# A nanobody at an alanine-rich surface of an M10 metallopeptidase domain protein

The starting design is a nanobody modelled against a short helix, and the loop and strand flanking it, in an M10 family metallopeptidase C-terminal domain-containing protein from Hyphomicrobiales.

Target sequence: GEGDDVMTGGNGNDTFVFAAGFGKDTITDFSAGAGATDIVQFDHTIFADYAAVLAAAAQVGADTIITVDADNSLTLKNVSLSNLHQDDFRFVS

Starting nanobody: EVQLVESGGGLVQTGDSLRLSCAASGSVSSKWTRAWFRQAPGKQRELVARVDGDGITNYADFAKVRFTISRDTAKQTVYLQMSSLRPEDTAVYYCAVLKPASLYWGQGTQVTVSS

This is the structural model for those sequences.
């Protein structure tokens, strides 16, 4: 949702949904990688595909931060940028 | 429309250095992120390095020590300095510009590193 959110999905398959203007959000337990079951879903107006996400992503300490603009970013706590995979993301209209 | 032209690829030997260039023209903003990706035969295209409009860089793990991305804003050109090249660096290297939401791609330049 809007505002700066901290999210924990827990066990199981989680989908984290982000629309334009989502703010500065953090996911504390995202399970990244091929065959991983957690998904970050972006509205296609934010990112059209996985390569755009990678171009916007940076490793900051132990975390991956995906930056849309000064007001909108997603932090994946304790996720190495090298562990991201196209299976971790979905892009919807 | 954005146009990207890569140059500087070629055949080199293990341990050599190579500098790739990518000139952008058309409707391109200096604030947009520039990136290098590469694609080896049979593999997915992967990020090598990127630099944003403020000059902040980020690198894939394999590139952190051996590769340097830089830009010349006046020429709308981004560079990839590659050092200590290895056969596993053999790939087509693609320049890209992140125009919000989407990447625009160059046609690629082949880098081949012989043992």

Residues are numbered sequentially along each chain. All structures are computed, and every statement about binding is a prediction from a modelled interface rather than a measurement.

The target's helix presents Ala51, Ala52, Leu54, Ala55 and Ala56, which the binder covers with framework residues Phe37, Leu47 and Trp105 and CDR3 residues Leu98 and Leu103. From CDR2, Arg50 hydrogen-bonds to the target's backbone at Ala55 and Ala57, while Asn58 rests against its Ala58. The binder's Ala101 and Asp61 hydrogen-bond to the target's Ala48 and Ser82, respectively. Each design makes one swap in the parent sequence, the best found so far, and is compared with it.

## The strand and the loop

The first design puts tyrosine in place of the binder's Asn58, and predicted binding moves downward. Asparagine lies against the target's Ala58, whereas the tyrosine variant cannot be placed reliably. A large ring may suit this strand contact poorly.

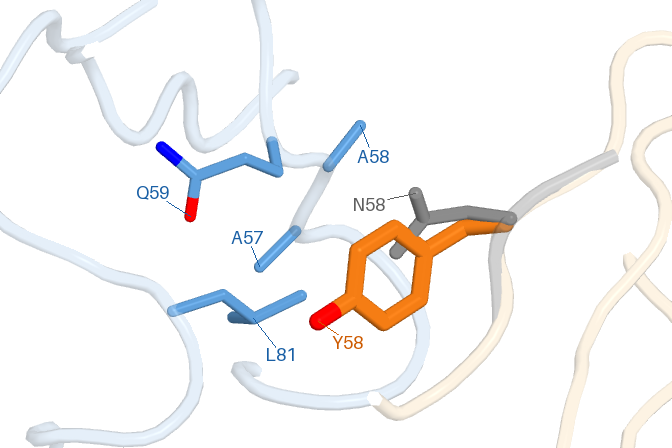
Tyrosine in place of Asn58 on the parent's pose, with the old side chain gray, the new one orange, and target Ala57, Ala58, Gln59 and Leu81 blue. The close-ups each come from a single predicted structure, whose polar contacts are dashed; only those that persist from model to model count as bonds in the text.

With methionine in place of Ala101 in CDR3, engagement with the target likely fades. The alanine's backbone hydrogen-bonds to that of the target's Ala48. The variant has no dependable pose, perhaps because a long side chain hinders so close an approach.

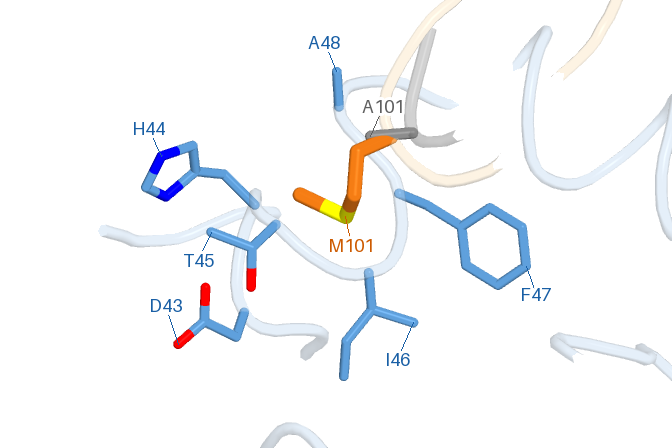
Methionine in place of Ala101, overlaid on the parent's pose beside target residues Asp43 to Ala48.

Valine in place of Asn58 gives a complex that is likely much looser. The contact with the target's Ala58 gives way to an uncertain arrangement. Since valine is small, bulk alone cannot explain both losses here, and asparagine's shape or polarity may matter.

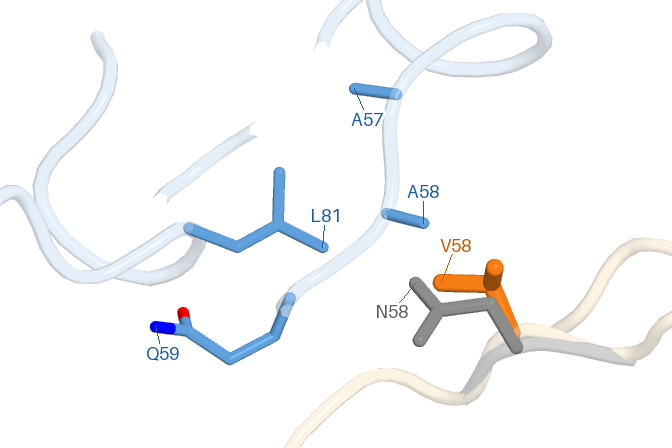
Valine in place of Asn58 on the parent's pose, near target Ala57, Ala58, Gln59 and Leu81.

## CDR1 and CDR3 around the helix

Once asparagine stands in place of Thr33 in CDR1, the predicted interaction is strengthened. Threonine only grazes the target's Ala55, but asparagine hydrogen-bonds to its backbone. The amide plausibly reaches a carbonyl left available near the end of the helix. Asn33 joins the parent sequence.

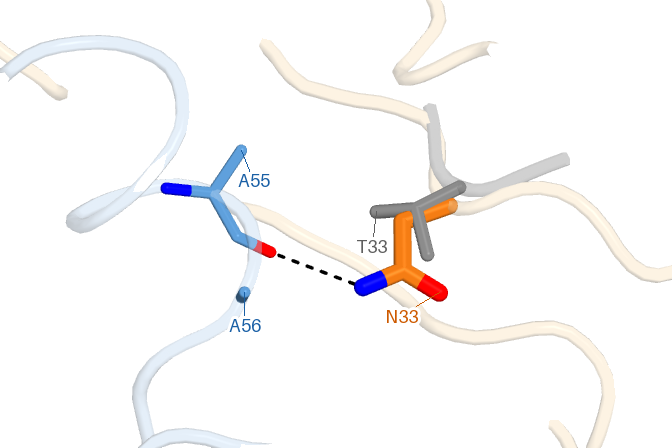
Asparagine in place of Thr33, beside target Ala55 and Ala56.

Methionine in place of Ala35, also in CDR1, seems to hurt predicted binding badly. Alanine just brushes the target's Ala55, and with methionine the model finds no convincing placement. The space may be too shallow for a long side chain.

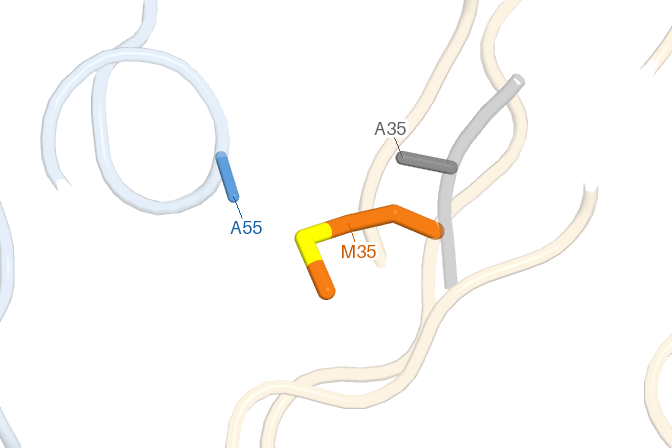
Methionine in place of Ala35, beside target Ala55.

What tyrosine in place of Pro100 does to predicted binding is strengthen it. Proline makes no lasting contact, and tyrosine only skims the target's Ile46, but the binder's neighbouring Ala101 now meets the target's Phe47. The benefit may therefore come partly from how CDR3 settles. Tyr100 is carried forward.

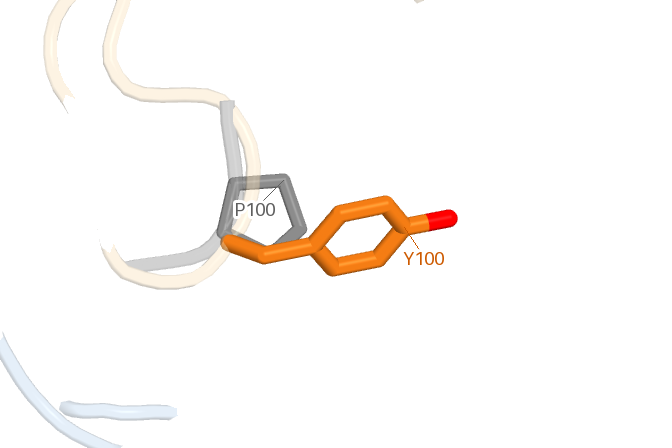
Tyrosine in place of Pro100, with no target residue near enough to draw.

For isoleucine in place of Leu103 in CDR3, the predicted direction is sharply downward. Leucine lies across the target's Ala51 and Ala52, while its isomer leaves the pose unresolved. Both are hydrophobic, so shape is the likely difference: isoleucine branches closer to the backbone.

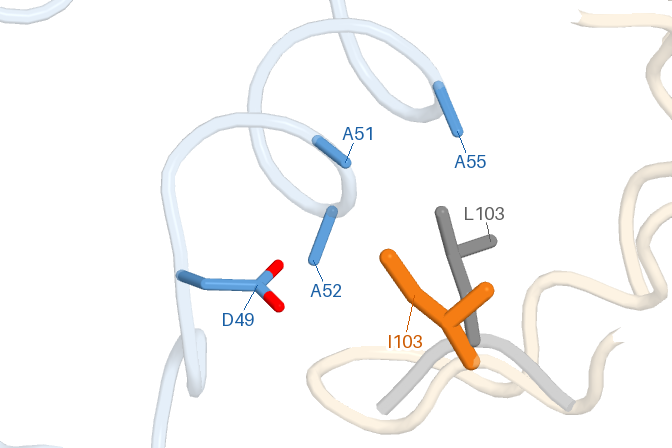
Isoleucine in place of Leu103 on the parent's pose, near target Asp49, Ala51, Ala52 and Ala55.

With glutamate in place of Leu98 in CDR3, engagement likely fades steeply. Leucine covers the target's Ala52, Ala55 and Ala56, and the variant yields no trustworthy pose. Alanine methyl groups offer a carboxylate nothing in return for shedding its water.

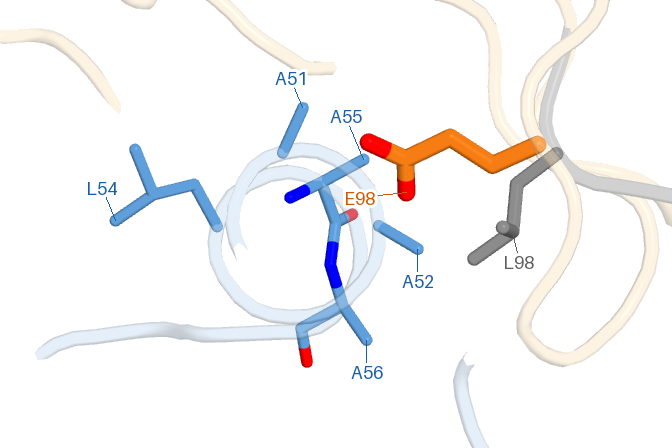
Glutamate in place of Leu98 on the parent's pose, facing target Ala51, Ala52, Leu54, Ala55 and Ala56.

## The end of the helix and the CDR3 contacts

The complex bearing tyrosine in place of Arg50 is likely tighter. Arginine lies against the target's Ala55 and hydrogen-bonds to the Ala57 backbone. Tyrosine keeps that bond and spreads over Ala55, Ala56 and Ala57, suggesting that a flat ring with a polar tip suits these small residues. The binder's Phe37 gains contact with Ala55, while its Leu98 loses Ala56. Tyr50 enters the parent sequence.

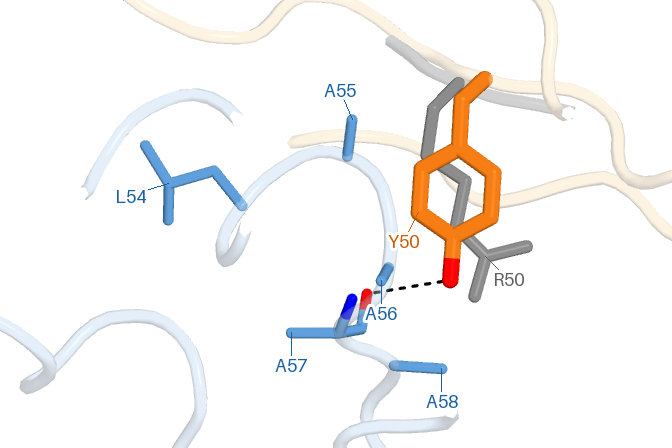
Tyrosine in place of Arg50, alongside target residues Leu54 to Ala58.

Once serine is in place of Leu98, the predicted interaction is severely undermined. Leucine now rests on the target's Ala52, and the serine variant cannot be positioned with confidence. A short polar side chain presumably leaves this nonpolar patch uncovered.

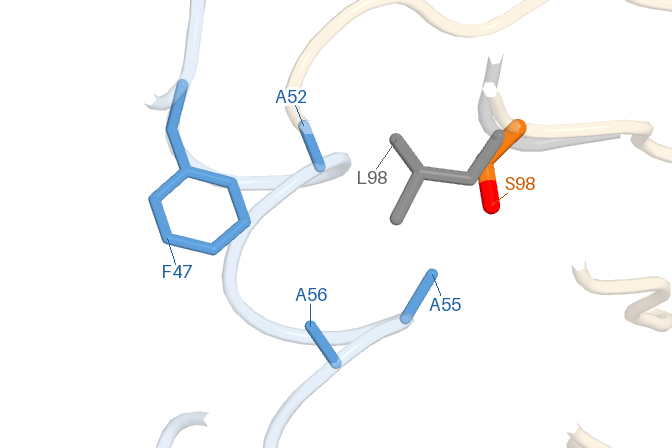
Serine in place of Leu98 on the parent's pose, near target Phe47, Ala52, Ala55 and Ala56.

Phenylalanine in place of Tyr100 seems to do little to predicted binding. Either ring makes only glancing contact with the target's Ile46, so the hydroxyl appears dispensable. The parent sequence keeps tyrosine.

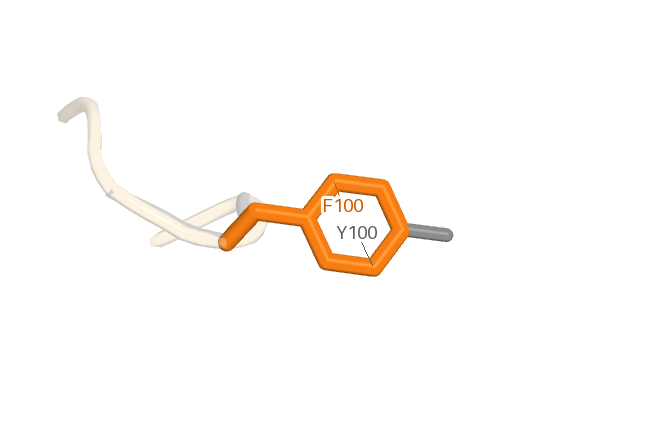
Phenylalanine in place of Tyr100, with no target residue within drawing range.

Tyrosine in place of Leu103 is predicted to weaken binding greatly. It retains contact with the target's Ala52 and forms a hydrogen bond to Asp49, but loses Ala51, and the binder adopts a different pose. The new bond apparently cannot make up for leucine's fit.

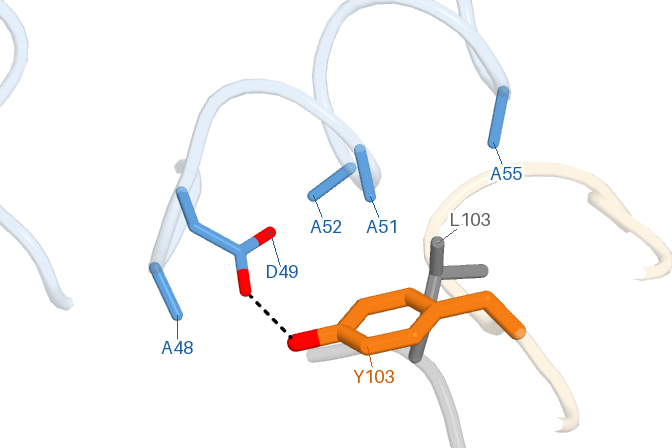
Tyrosine in place of Leu103, near target Ala48, Asp49, Ala51, Ala52 and Ala55.

With leucine in place of Tyr50, predicted binding turns steeply downward. Tyrosine's contacts along the target's Ala55 to Ala57 disappear, and leucine meets Leu54 in an altered pose. Unlike arginine and tyrosine, leucine has no side-chain donor for the Ala57 backbone, which may explain part of the loss.

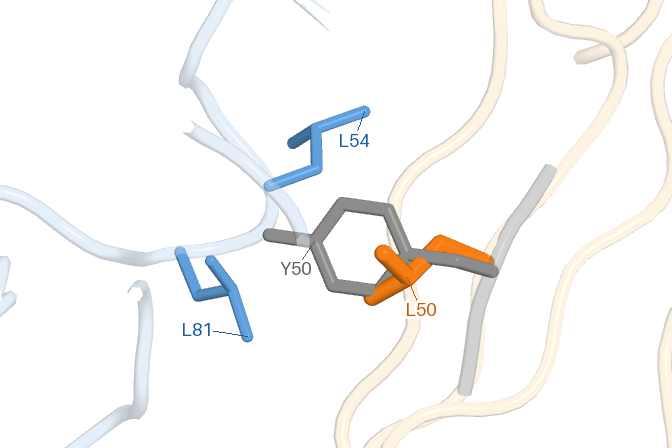
Leucine in place of Tyr50, with the parent laid onto the new pose near target Leu54 and Leu81.

With tryptophan in place of Tyr100, engagement likely declines. It skims the target's Ile46 just as tyrosine does, so the contacts do not explain the difference.

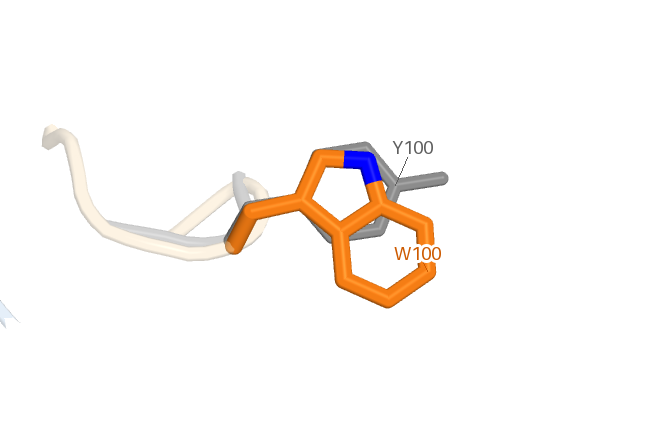
Tryptophan in place of Tyr100, with no target residue close enough to show.

## The helix face at Ala52 and Ala55

Methionine in place of Ala35, now in a parent sequence that includes Tyr50 and Tyr100, gives a complex that is likely far looser. Alanine's light touch on the target's Ala55 again gives way to an unsettled pose, consistent with little spare room.

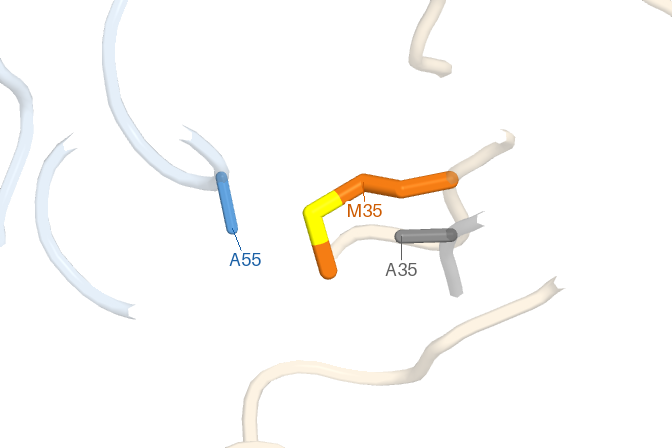
Methionine in place of Ala35 in the later parent sequence, next to target Ala55.

Once isoleucine is in place of Leu98, the modelled interaction is greatly weakened. Leucine sits against the target's Ala52, but the variant has no reliable placement. As at binder position 103, hydrophobicity alone seems insufficient without leucine's shape.

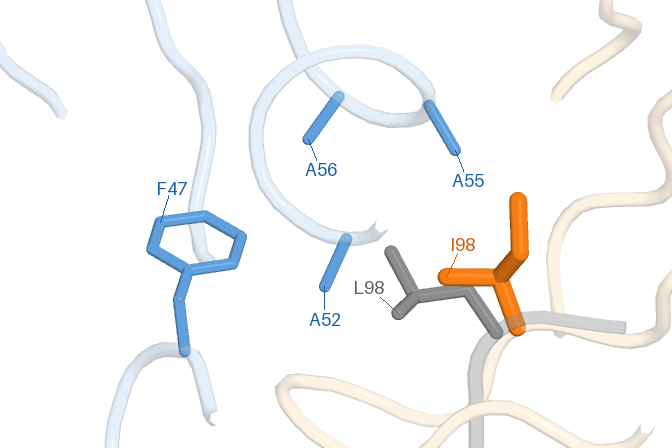
Isoleucine in place of Leu98 on the parent's pose, near target Phe47, Ala52, Ala55 and Ala56.

Lysine in place of Leu98 seems to hurt predicted binding severely. Where leucine meets the target's Ala52, lysine leaves the arrangement uncertain. Neither charge is tolerated, which fits a closely matched nonpolar contact.

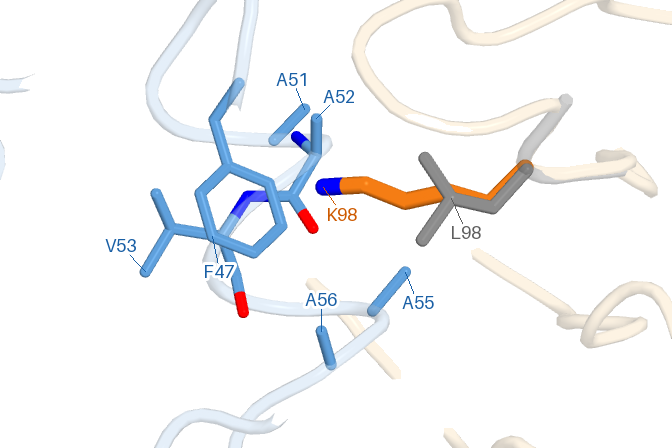
Lysine in place of Leu98 on the parent's pose, near target Phe47, Ala51 to Val53, Ala55 and Ala56.

The predicted effect of aspartate in place of Asn33 is to weaken binding greatly. Asparagine hydrogen-bonds to the target's Ala55 backbone, whereas the variant has no credible pose. Aspartate is similar in shape but charged and lacks the amide donor, so it probably cannot satisfy that carbonyl.

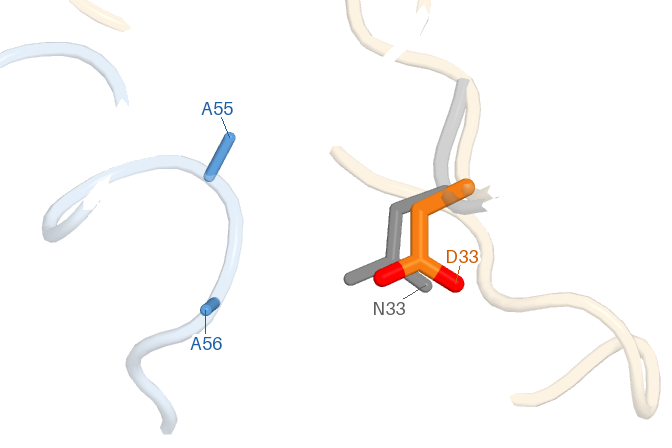
Aspartate in place of Asn33 on the parent's pose, beside target Ala55 and Ala56.

## What the target asks of a binder

The best design carries Asn33, Tyr50 and Tyr100. Its interface is confidently modelled, and its predicted binding is far better than that of the starting nanobody.

Final sequence: EVQLVESGGGLVQTGDSLRLSCAASGSVSSKWNRAWFRQAPGKQRELVAYVDGDGITNYADFAKVRFTISRDTAKQTVYLQMSSLRPEDTAVYYCAVLKYASLYWGQGTQVTVSS

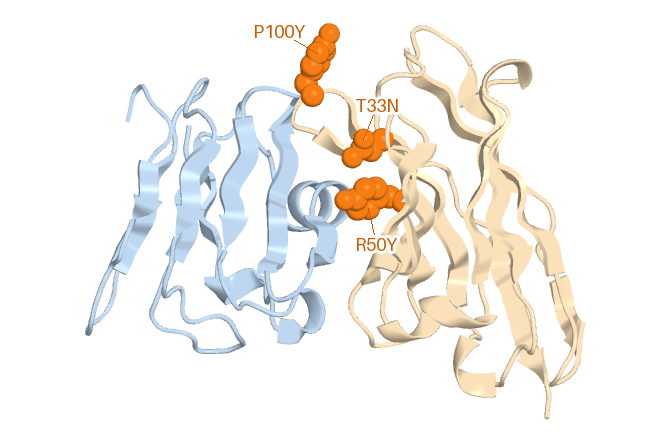
The whole final complex, with the target pale blue, the binder pale orange and the changed side chains as orange spheres.

The predictions favor close nonpolar cover of the target's helix, with hydrogen bonds to the backbone at either end. The binder's Leu98 and Leu103 meet the target's Ala52, and Leu103 also reaches Ala51. Framework residues Phe37, Leu47 and Trp105, never varied here, complete the cover over Ala51, Leu54 and Ala55.

At the helix's far end, the models prefer a neutral amide at binder position 33 for the Ala55 backbone, tyrosine at 50 to span Ala55 to Ala57 and bond to the Ala57 backbone, and asparagine at 58 against Ala58. At the loop, they favor tyrosine or phenylalanine at 100 and a small Ala101, which lies against the target's Thr45 to Phe47 and bonds to Ala48.

The swaps they disfavor are methionine at 35 or 101, aspartate at 33, leucine at 50, tyrosine or valine at 58, tryptophan at 100, and every tested replacement of Leu98 or Leu103, even isoleucine.